Side-chain swaps in a minibinder against a YfbM family protein

The site on this YfbM family protein is built mostly from loops and mixes many acidic side chains with aromatic and aliphatic ones. A binder has to cover the nonpolar groups while leaving the carboxylates and exposed backbone with partners or access to water. The starting design is a helical minibinder of 84 residues.

Target: MGIHCEYVRLSLAKLQRSLSDPSWAQDHIDELGDAWAEEDSLPPEKAPYFSIEKSWHKLHHLIAAHGGMPVDVIHGGAELPLEDDMDYGPARYLTPEDVARASGCLATTPFDELARHYDLAAMRSAEIYLLPESETGVPSDLDTLRHRYEELARFFSTVATAGDGVVLVLA

Starting binder: MSKLEKAVEVYRKAKEGDKEALQELLYFARYIASRVGGGEEEFRELSEKLAEKASSEEKKAVLDELLEFLLRMFRREVERRRRR

Backbone model:
């Protein structure tokens, strides 16, 4: 239950094909998701599929508040027009160049620098998803966000090294 | 499970008091409303109405209105896509 931000890594060729052939893209992404659901032996950085789970909105807020990120690592860039996608927004993508730029920024931005932008009152006013009910829950929330952010940075580094792009979806 | 079936399940959990389900339902309703002309204004009115209610029972009635709103907006969005 809940709204998850999910990433599917694709080679440049497969990303380009996805843009020209939405039916193929839908089938391929579904196939990768099915294979990943049945196989959990790969470490996150080697898997074709990755999720920051429900942390996406809070991480987006912290990254945006900090500034300097050259692309949107949570929502993605341009839309990828998939068939029958009525999830919590359209699928979007980042090119290999976008991923490389993002990976560089993530690698030089420790979570402690992001964490200083956590402001429960301000985030409530911005209607950020899944905030703790009170300040007593904030330390645990920050621990979770740190883990997801560090996994995100490792994922982006792995994808950048391979020269791949990613498709992002809230599901 | 279709997106509509998922929305109905989330609605049921929200009526039972599940705060995470409520936030999920509101996010989905806002998204769908944004795709239909005039939908965002109607959603804002319902969201404000929900926030004004003090009792659990009053909130449940507004959640029923929200589900009906979702069904109308979802139907309009499906029709809009078929015309493209």
């Amino acid at each position: 239950m809940g709204i998850h931000c999910e990433y599917v890594r694709l080679s440049l060729a497969k990303l380009q094909r996805s843009l020209s052939d939405p039916s193929w893209a839908q089938d391929h992404i579904d196939e990768l998701g099915d294979a990943w659901a049945e196989e959990d032996s790969l470490p996150p950085e080697k898997a074709p599929y990755f999720s920051i789970e429900k942390s996406w909105h809070k991480l987006h807020h912290l990254i945006a508040a900090h500034g300097g990120m050259p692309v949107d690592v949570i929502h993605g860039g341009a839309e990828l027009p998939l068939e029958d996608d009525m999830d919590y927004g359209p699928a979007r993508y980042l090119t290999p160049e976008d991923v490389a730029r993002a990976s560089g920024c993530l690698a030089t931005t420790p979570f402690d620098e992001l964490a200083r932008h956590y402001d429960l009152a301000a985030m409530r006013s911005a209607e950020i998803y899944l905030l703790p009910e009170s300040e007593t829950g904030v330390p645990s929330d920050l621990d979770t966000l740190r883990h997801r952010y560090e996994e995100l940075a490792r994922f982006f580094s792995t994808v950048a090294t391979a020269g791949d792009g990613v498709v992002l979806v809230l599901a | 499970m279709s997106k509509l079936e998922k929305a109905v399940e989330v609605y049921r959990k929200a009526k039972e008091g599940d705060k995470e389900a409520l936030q999920e339902l509101l996010y989905f309703a806002r998204y769908i409303a944004s795709r239909v002309g005039g939908g965002e204004e109607e959603f804002r009115e319902l969201s404000e109405k929900l926030a004004e209610k003090a009792s659990s029972e009053e909130k449940k009635a507004v959640l029923d209105e929200l589900l009906e709103f979702l069904l109308r907006m979802f139907r309009r969005e499906v029709e809009r896509r078929r015309r493209r």

Every structure and change in binding described here is computed, and none is measured. Each variant is made from, and compared with, the best design so far, called the current lead. Target residues are always marked as such, and all others belong to the binder.

1. The model says Val62→Thr leaves the interface about as strong as before. This helix 4 position has no lasting contact with the target, either as valine or with a hydroxyl in place of one methyl. Elsewhere, Lys6 gains a hydrogen bond to target Tyr88 while Lys13 leaves target Met1. The starting design remains the current lead.

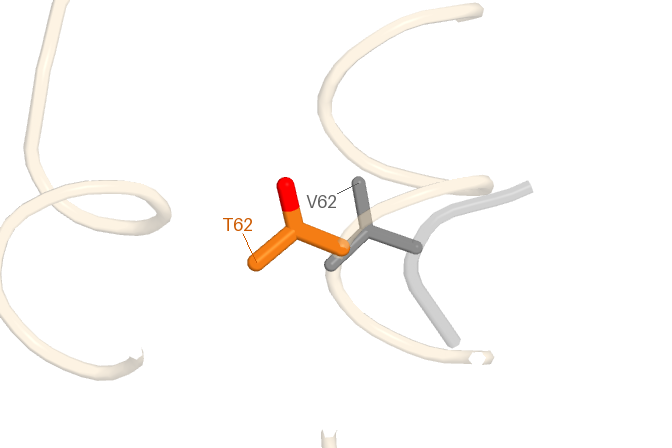
Val62→Thr, with the old side chain gray and the new one orange; target residues, blue in close-ups, are too distant to be drawn here. Throughout, dashed lines are the polar contacts of just the one model drawn; some don't hold up in repeat predictions, and the text doesn't count them.

2. Per the model, Phe28→Asn probably makes little difference to affinity. The phenyl ring on helix 2 rests against target Tyr88, and the smaller, polar asparagine does too. An aromatic ring thus seems unnecessary merely to keep this contact. The swap is not kept.

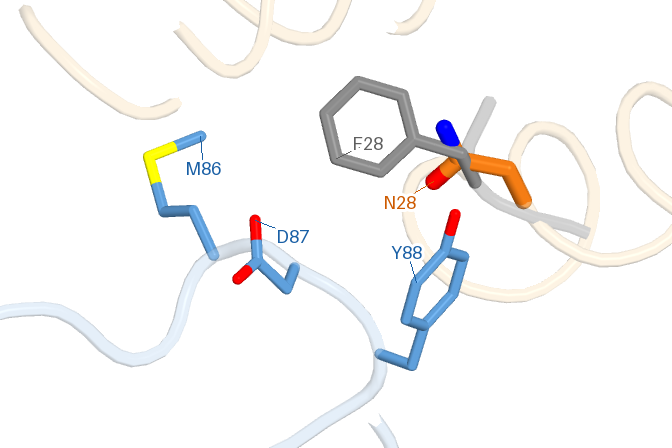
Phe28→Asn beside target Met86, Asp87 and Tyr88.

3. Glu20→Asn/Tyr27→Thr against this target: predicted to be unfavorable. In helix 2 of the current lead, Glu20 forms a salt bridge with target Lys54 and touches target Leu130, while Tyr27 lies against target Ile3, Trp56, Tyr88 and Leu170. The variant cannot be placed reliably, so its contacts are unknown. Losing the charge, the broad ring or both could account for the result, and the pair is dropped.

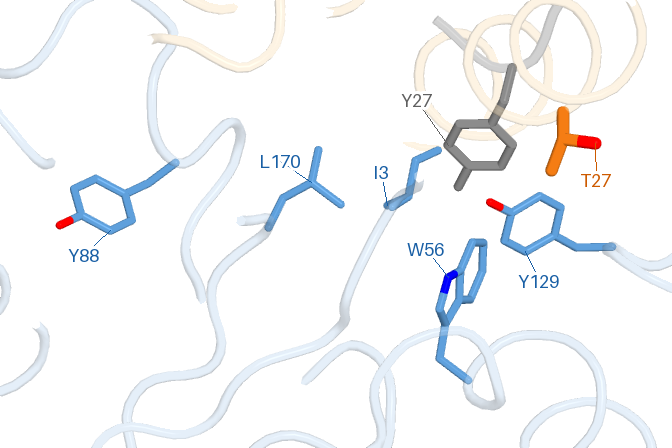
Tyr27→Thr with target Ile3, Trp56, Tyr88, Tyr129 and Leu170.

4. With Ile32→Val/Glu77→Gln applied, binding is expected to be maintained. Ile32 on helix 2 only grazes target Met86, and the shorter valine has no regular partner. On helix 4, Glu77 leans on that same methionine, whereas glutamine just brushes target Asp85. These contacts appear cheap to lose, and the current lead stands.

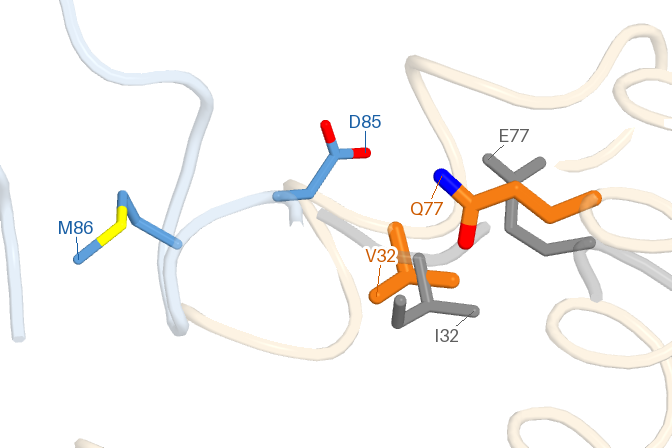
Ile32→Val/Glu77→Gln near target Asp85 and Met86.

5. If you make Val10→Phe/Glu20→His in this binder, predicted binding goes down. Val10 on helix 1 normally touches target Met1, and Glu20 pairs with target Lys54, but the variant's position on the target is uncertain. As in variant 3, a setback accompanies removal of the Glu20 carboxylate, although crowding by phenylalanine could also be responsible. Neither swap is kept.

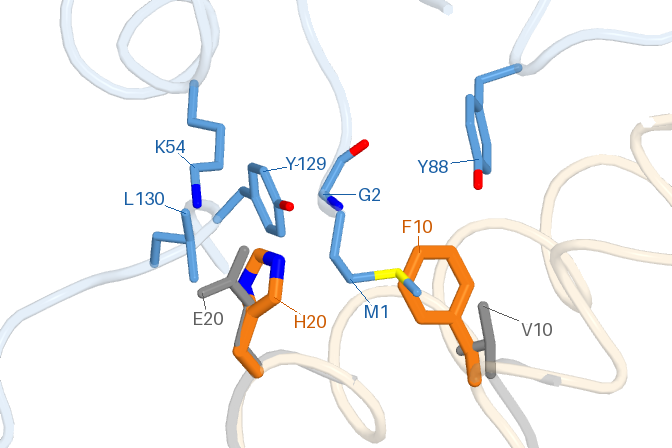
Val10→Phe/Glu20→His laid onto the earlier design's pose, with target Met1, Gly2, Lys54, Tyr88, Tyr129 and Leu130.

6. The binder bearing Lys13→Glu/Arg81→Gln performs like the current lead in the model. On helix 1, the contact of Lys13 with target Met1 fades to a light touch with glutamate. On helix 4, glutamine gives up the contact of Arg81 with target Met86. Despite the acidic surface, neither positive charge seems essential in this design. The current lead is unchanged.

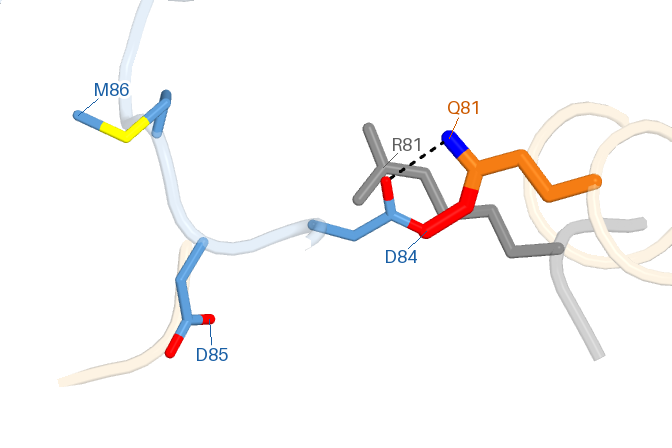
Arg81→Gln near target Asp84, Asp85 and Met86.

7. The model says Lys6→Asp/Phe28→Leu leaves the strength of the interface intact. Aspartate loses the glancing contacts that Lys6 makes from helix 1 with target Tyr88 and Ala171, while leucine takes over the ring's contact with target Tyr88. Elsewhere, Glu20 gains hydrogen bonds to target Tyr129 and the target Gly2 backbone, Arg35 pairs with target Glu79, and Glu24 loses its hydrogen bond to target Tyr88. These changes may offset one another, and the swaps are left behind.

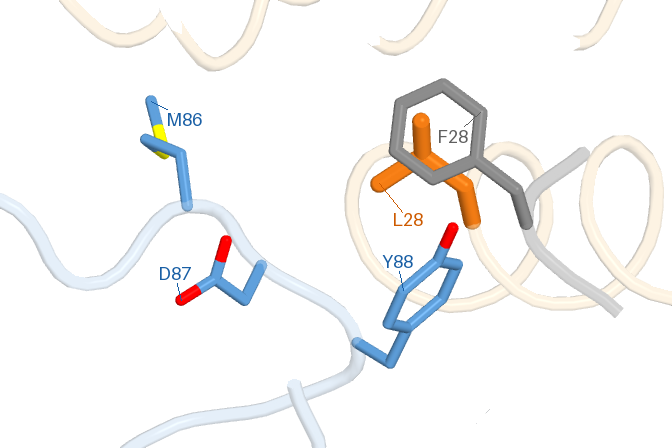
Phe28→Leu beside target Met86, Asp87 and Tyr88.

8. Per the model, Lys13→Arg probably does not alter affinity. Both side chains are long and cationic, and both lie against target Met1. Ile32 also settles onto target Met86, without evident benefit. Lysine stays.

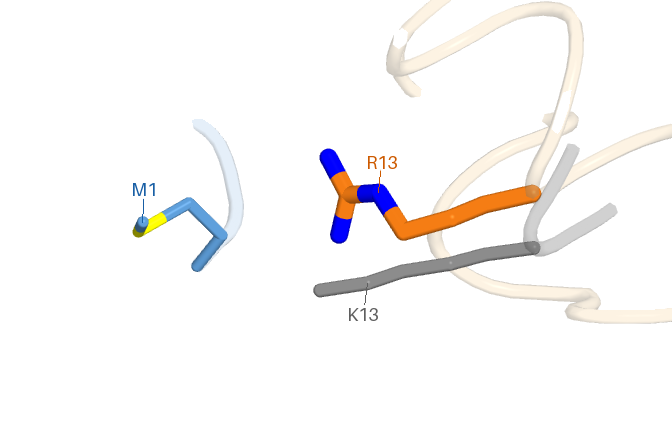
Lys13→Arg next to target Met1.

9. The prediction for Lys3→Arg/Lys6→Trp: unfavorable. In helix 1 of the current lead, Lys3 rests on target Asp87 and Lys6 skims target Tyr88 and Ala171. No dependable arrangement emerges for the variant. A rigid indole may fit poorly where a flexible lysine sits, but its effect cannot be separated from that of the arginine. Both are discarded.

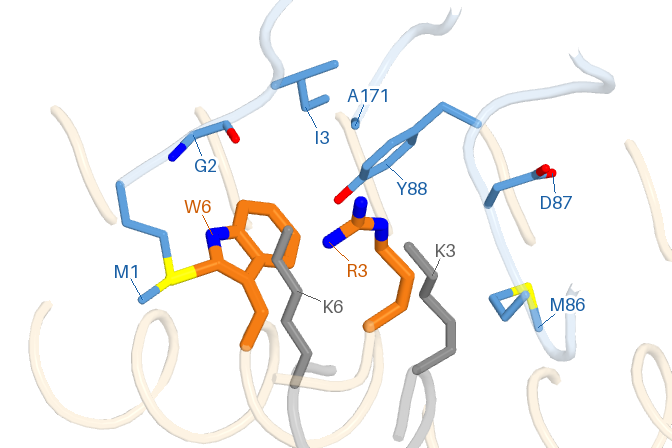
Lys3→Arg/Lys6→Trp with target residues including Met1, Asp87, Tyr88 and Ala171.

10. With Glu24→Thr/Phe74→Leu applied, predicted binding is greatly enhanced. Glu24 on helix 2 contacts target Gly2, Ile3 and Tyr88, hydrogen bonding to the glycine backbone and the tyrosine. Threonine stays against target Ile3 but bonds to target Tyr129 instead. On helix 4, Phe74 touches target Met86, whereas leucine has no persistent contact. Meanwhile Lys6 settles against target Tyr88, and Glu9 against target Met1. These contacts do not readily explain so large a gain, and neither swap can be credited alone. The variant becomes the current lead.

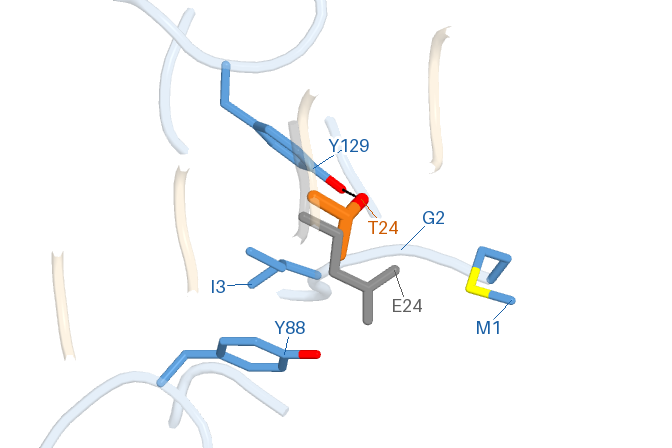
Glu24→Thr among target Met1, Gly2, Ile3, Tyr88 and Tyr129.

11. If you make Phe28→Trp, computed binding goes up. Tryptophan preserves the contact with target Tyr88 and adds a hydrogen bond to the backbone of target Asp87, while Thr24 gains one to the backbone of target Met1. Indole combines a broad face with an NH donor, which may be why it helps where asparagine and leucine, tried in the starting design, bring no gain. Trp28 joins the current lead.

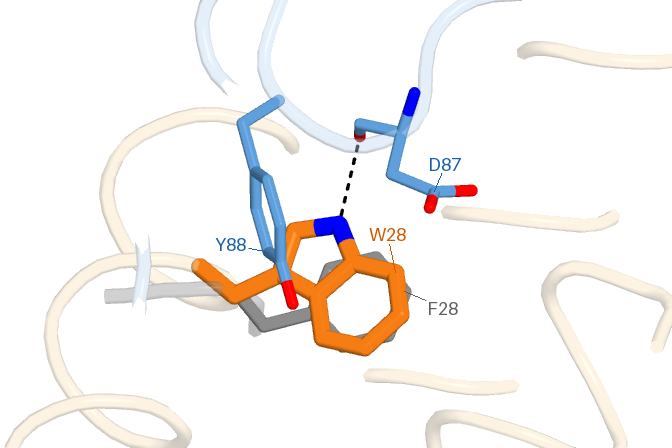
Phe28→Trp beside target Asp87 and Tyr88.

12. The binder bearing Lys3→Gln/Arg81→Met is predicted to perform like the current lead. In that lead, both original residues form salt bridges with target Asp85 and hydrogen bond to the target backbone, Lys3 at target Met86 and Arg81 at target Leu82 and Glu83. Glutamine instead bonds to target Asp87, and methionine finds no lasting partner. Water may compete well for these polar groups, making the lost pairings worth little overall. The swaps are not adopted.

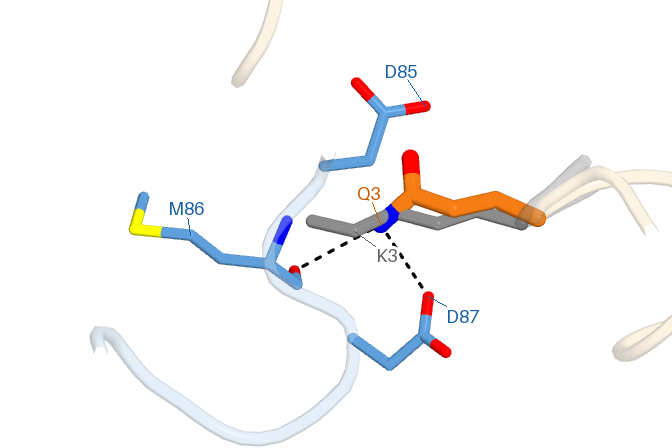
Lys3→Gln near target Asp85, Met86 and Asp87.

13. The model says Glu20→Tyr/Glu77→Phe greatly weakens the interface. Tyrosine still touches target Leu130 but lacks the salt bridge of Glu20 to target Lys54 and its hydrogen bonds to the backbone of target Met1 and Gly2. Phe77 makes no regular contact, though it removes a negative charge near target Asp85. Thr24 and Arg30 also lose contacts, while Lys3 and Tyr31 gain some. Since position 77 tolerates glutamine in variant 4, losing Glu20 is the likelier cause, but it is not isolated. The pair is dropped.

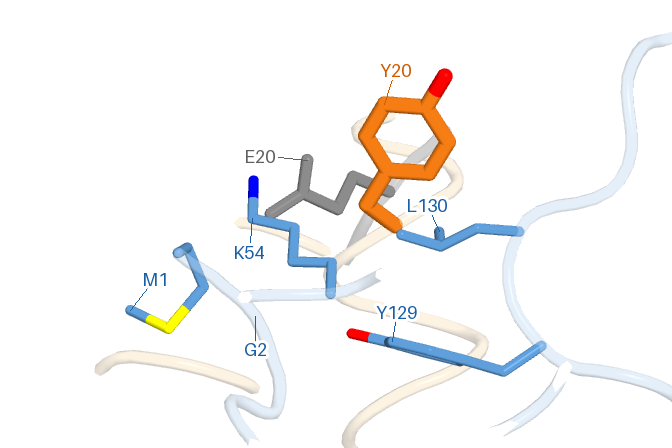
Glu20→Tyr with target Met1, Gly2, Lys54, Tyr129 and Leu130.

14. Per the model, Lys6→Phe/Tyr27→Phe lowers affinity sharply. Phe6 lies against target Met1 and Tyr88 but cannot replace the salt bridge that Lys6 now makes with target Asp87. Phe27 touches target Ile3 and Trp56 just as tyrosine does. Glu20 and Thr24 lose hydrogen bonds to the backbone of target Gly2 and Met1, respectively. An aromatic at position 6 is again suspect, as in variant 9, though the missing hydroxyl may matter too. The current lead stands.

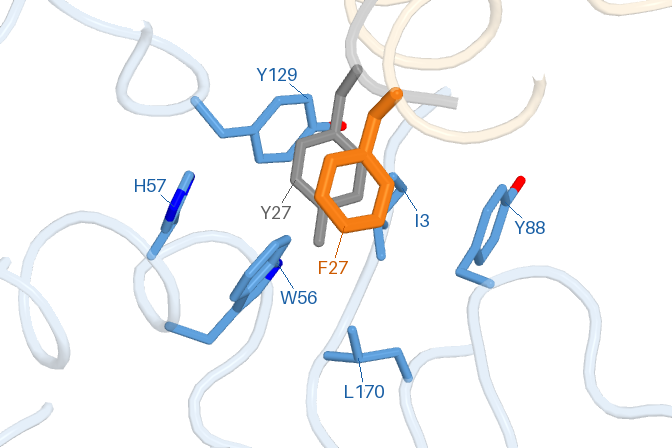
Tyr27→Phe with target Ile3, Trp56, His57, Tyr88, Tyr129 and Leu170.

15. Thr24→Glu/Ser47→Arg against this target: favorable in the model. Restoring glutamate trades hydrogen bonds with target Tyr129 and the target Met1 backbone for those with target Tyr88 and the target Gly2 backbone. On helix 3, Ser47 has no stable partner, but the longer arginine forms a salt bridge with target Glu127. Among other shifts, Lys3 pairs with target Asp87 and Glu20 bonds to target Tyr129. The Arg47 bridge is a plausible contributor, though untested alone, and the result cautions against crediting threonine for variant 10. Both swaps are carried forward.

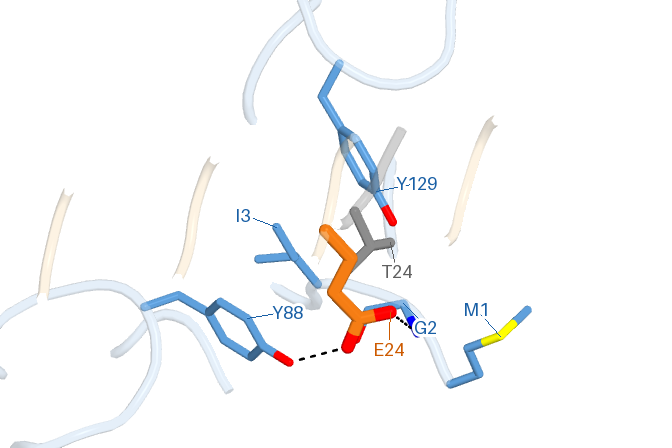
Thr24→Glu among target Met1, Gly2, Ile3, Tyr88 and Tyr129.

16. With Lys53→Ala/Val78→Glu applied, binding is expected to be much reduced. Position 53, in a loop, has no sustained target contact before or after. Val78 on helix 4 has none either, but glutamate puts a negative charge close to target Asp85. Lys3 moves its salt bridges from target Asp84 and Asp87 to target Asp85 and leaves target Met86. Repulsion at this acidic loop is a reasonable explanation, although an effect of the alanine is not excluded. Neither swap is kept.

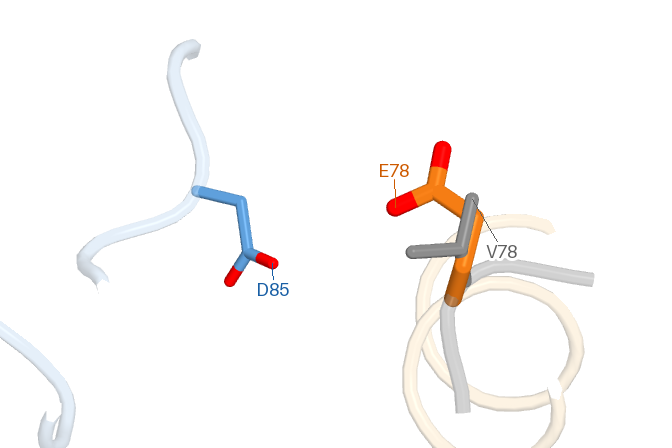
Val78→Glu near target Asp85, with the old binder laid onto the new pose.

The best design overall is variant 15, which differs from the start by Phe28→Trp/Ser47→Arg/Phe74→Leu. It is predicted to bind far better than the starting design, and its interface is modelled with confidence.

Final binder: MSKLEKAVEVYRKAKEGDKEALQELLYWARYIASRVGGGEEEFRELREKLAEKASSEEKKAVLDELLEFLLRMLRREVERRRRR

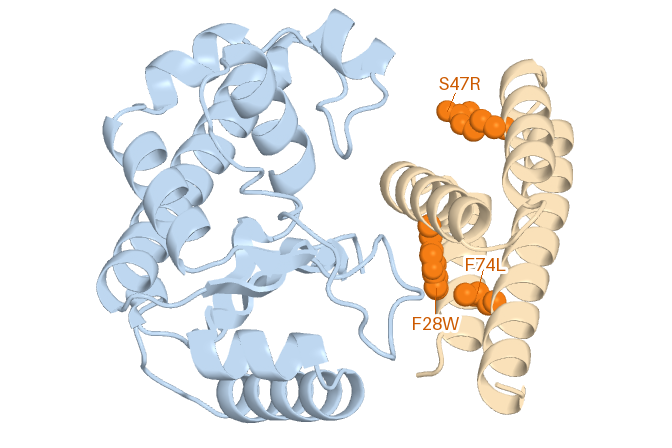
The whole final complex, with the target pale blue, the binder pale orange and the side chains that differ from the start as orange spheres.

The predictions favor an interface carried by helix 2. Position 20 suits a glutamate that pairs with target Lys54, and position 27 a tyrosine spanning target Ile3, Trp56, Tyr88 and Leu170. Position 24 accepts glutamate or threonine, each with its own hydrogen bonds. Position 28 does best with tryptophan, which covers target Tyr88 while bonding to the neighboring backbone, and is the only gain traced to a single swap. Tyr31 lies along the same target loop.

Around this center, the favored design meets the target's acids with positive side chains: Arg30 and Arg47 at target Glu127, Lys19 at target Glu133, and Lys3, Arg35 and Arg81 along the acidic loop. Some are replaceable, notably Lys3 and Arg81. Leucine at position 74, which arrives with a large predicted gain, rests against target Met86 in the final complex.

The predictions argue against replacing Glu20 or Tyr27, putting a bulky aromatic at position 6, or adding a carboxylate at position 78 beside target Asp85. Each of these cautions is inferred from paired swaps.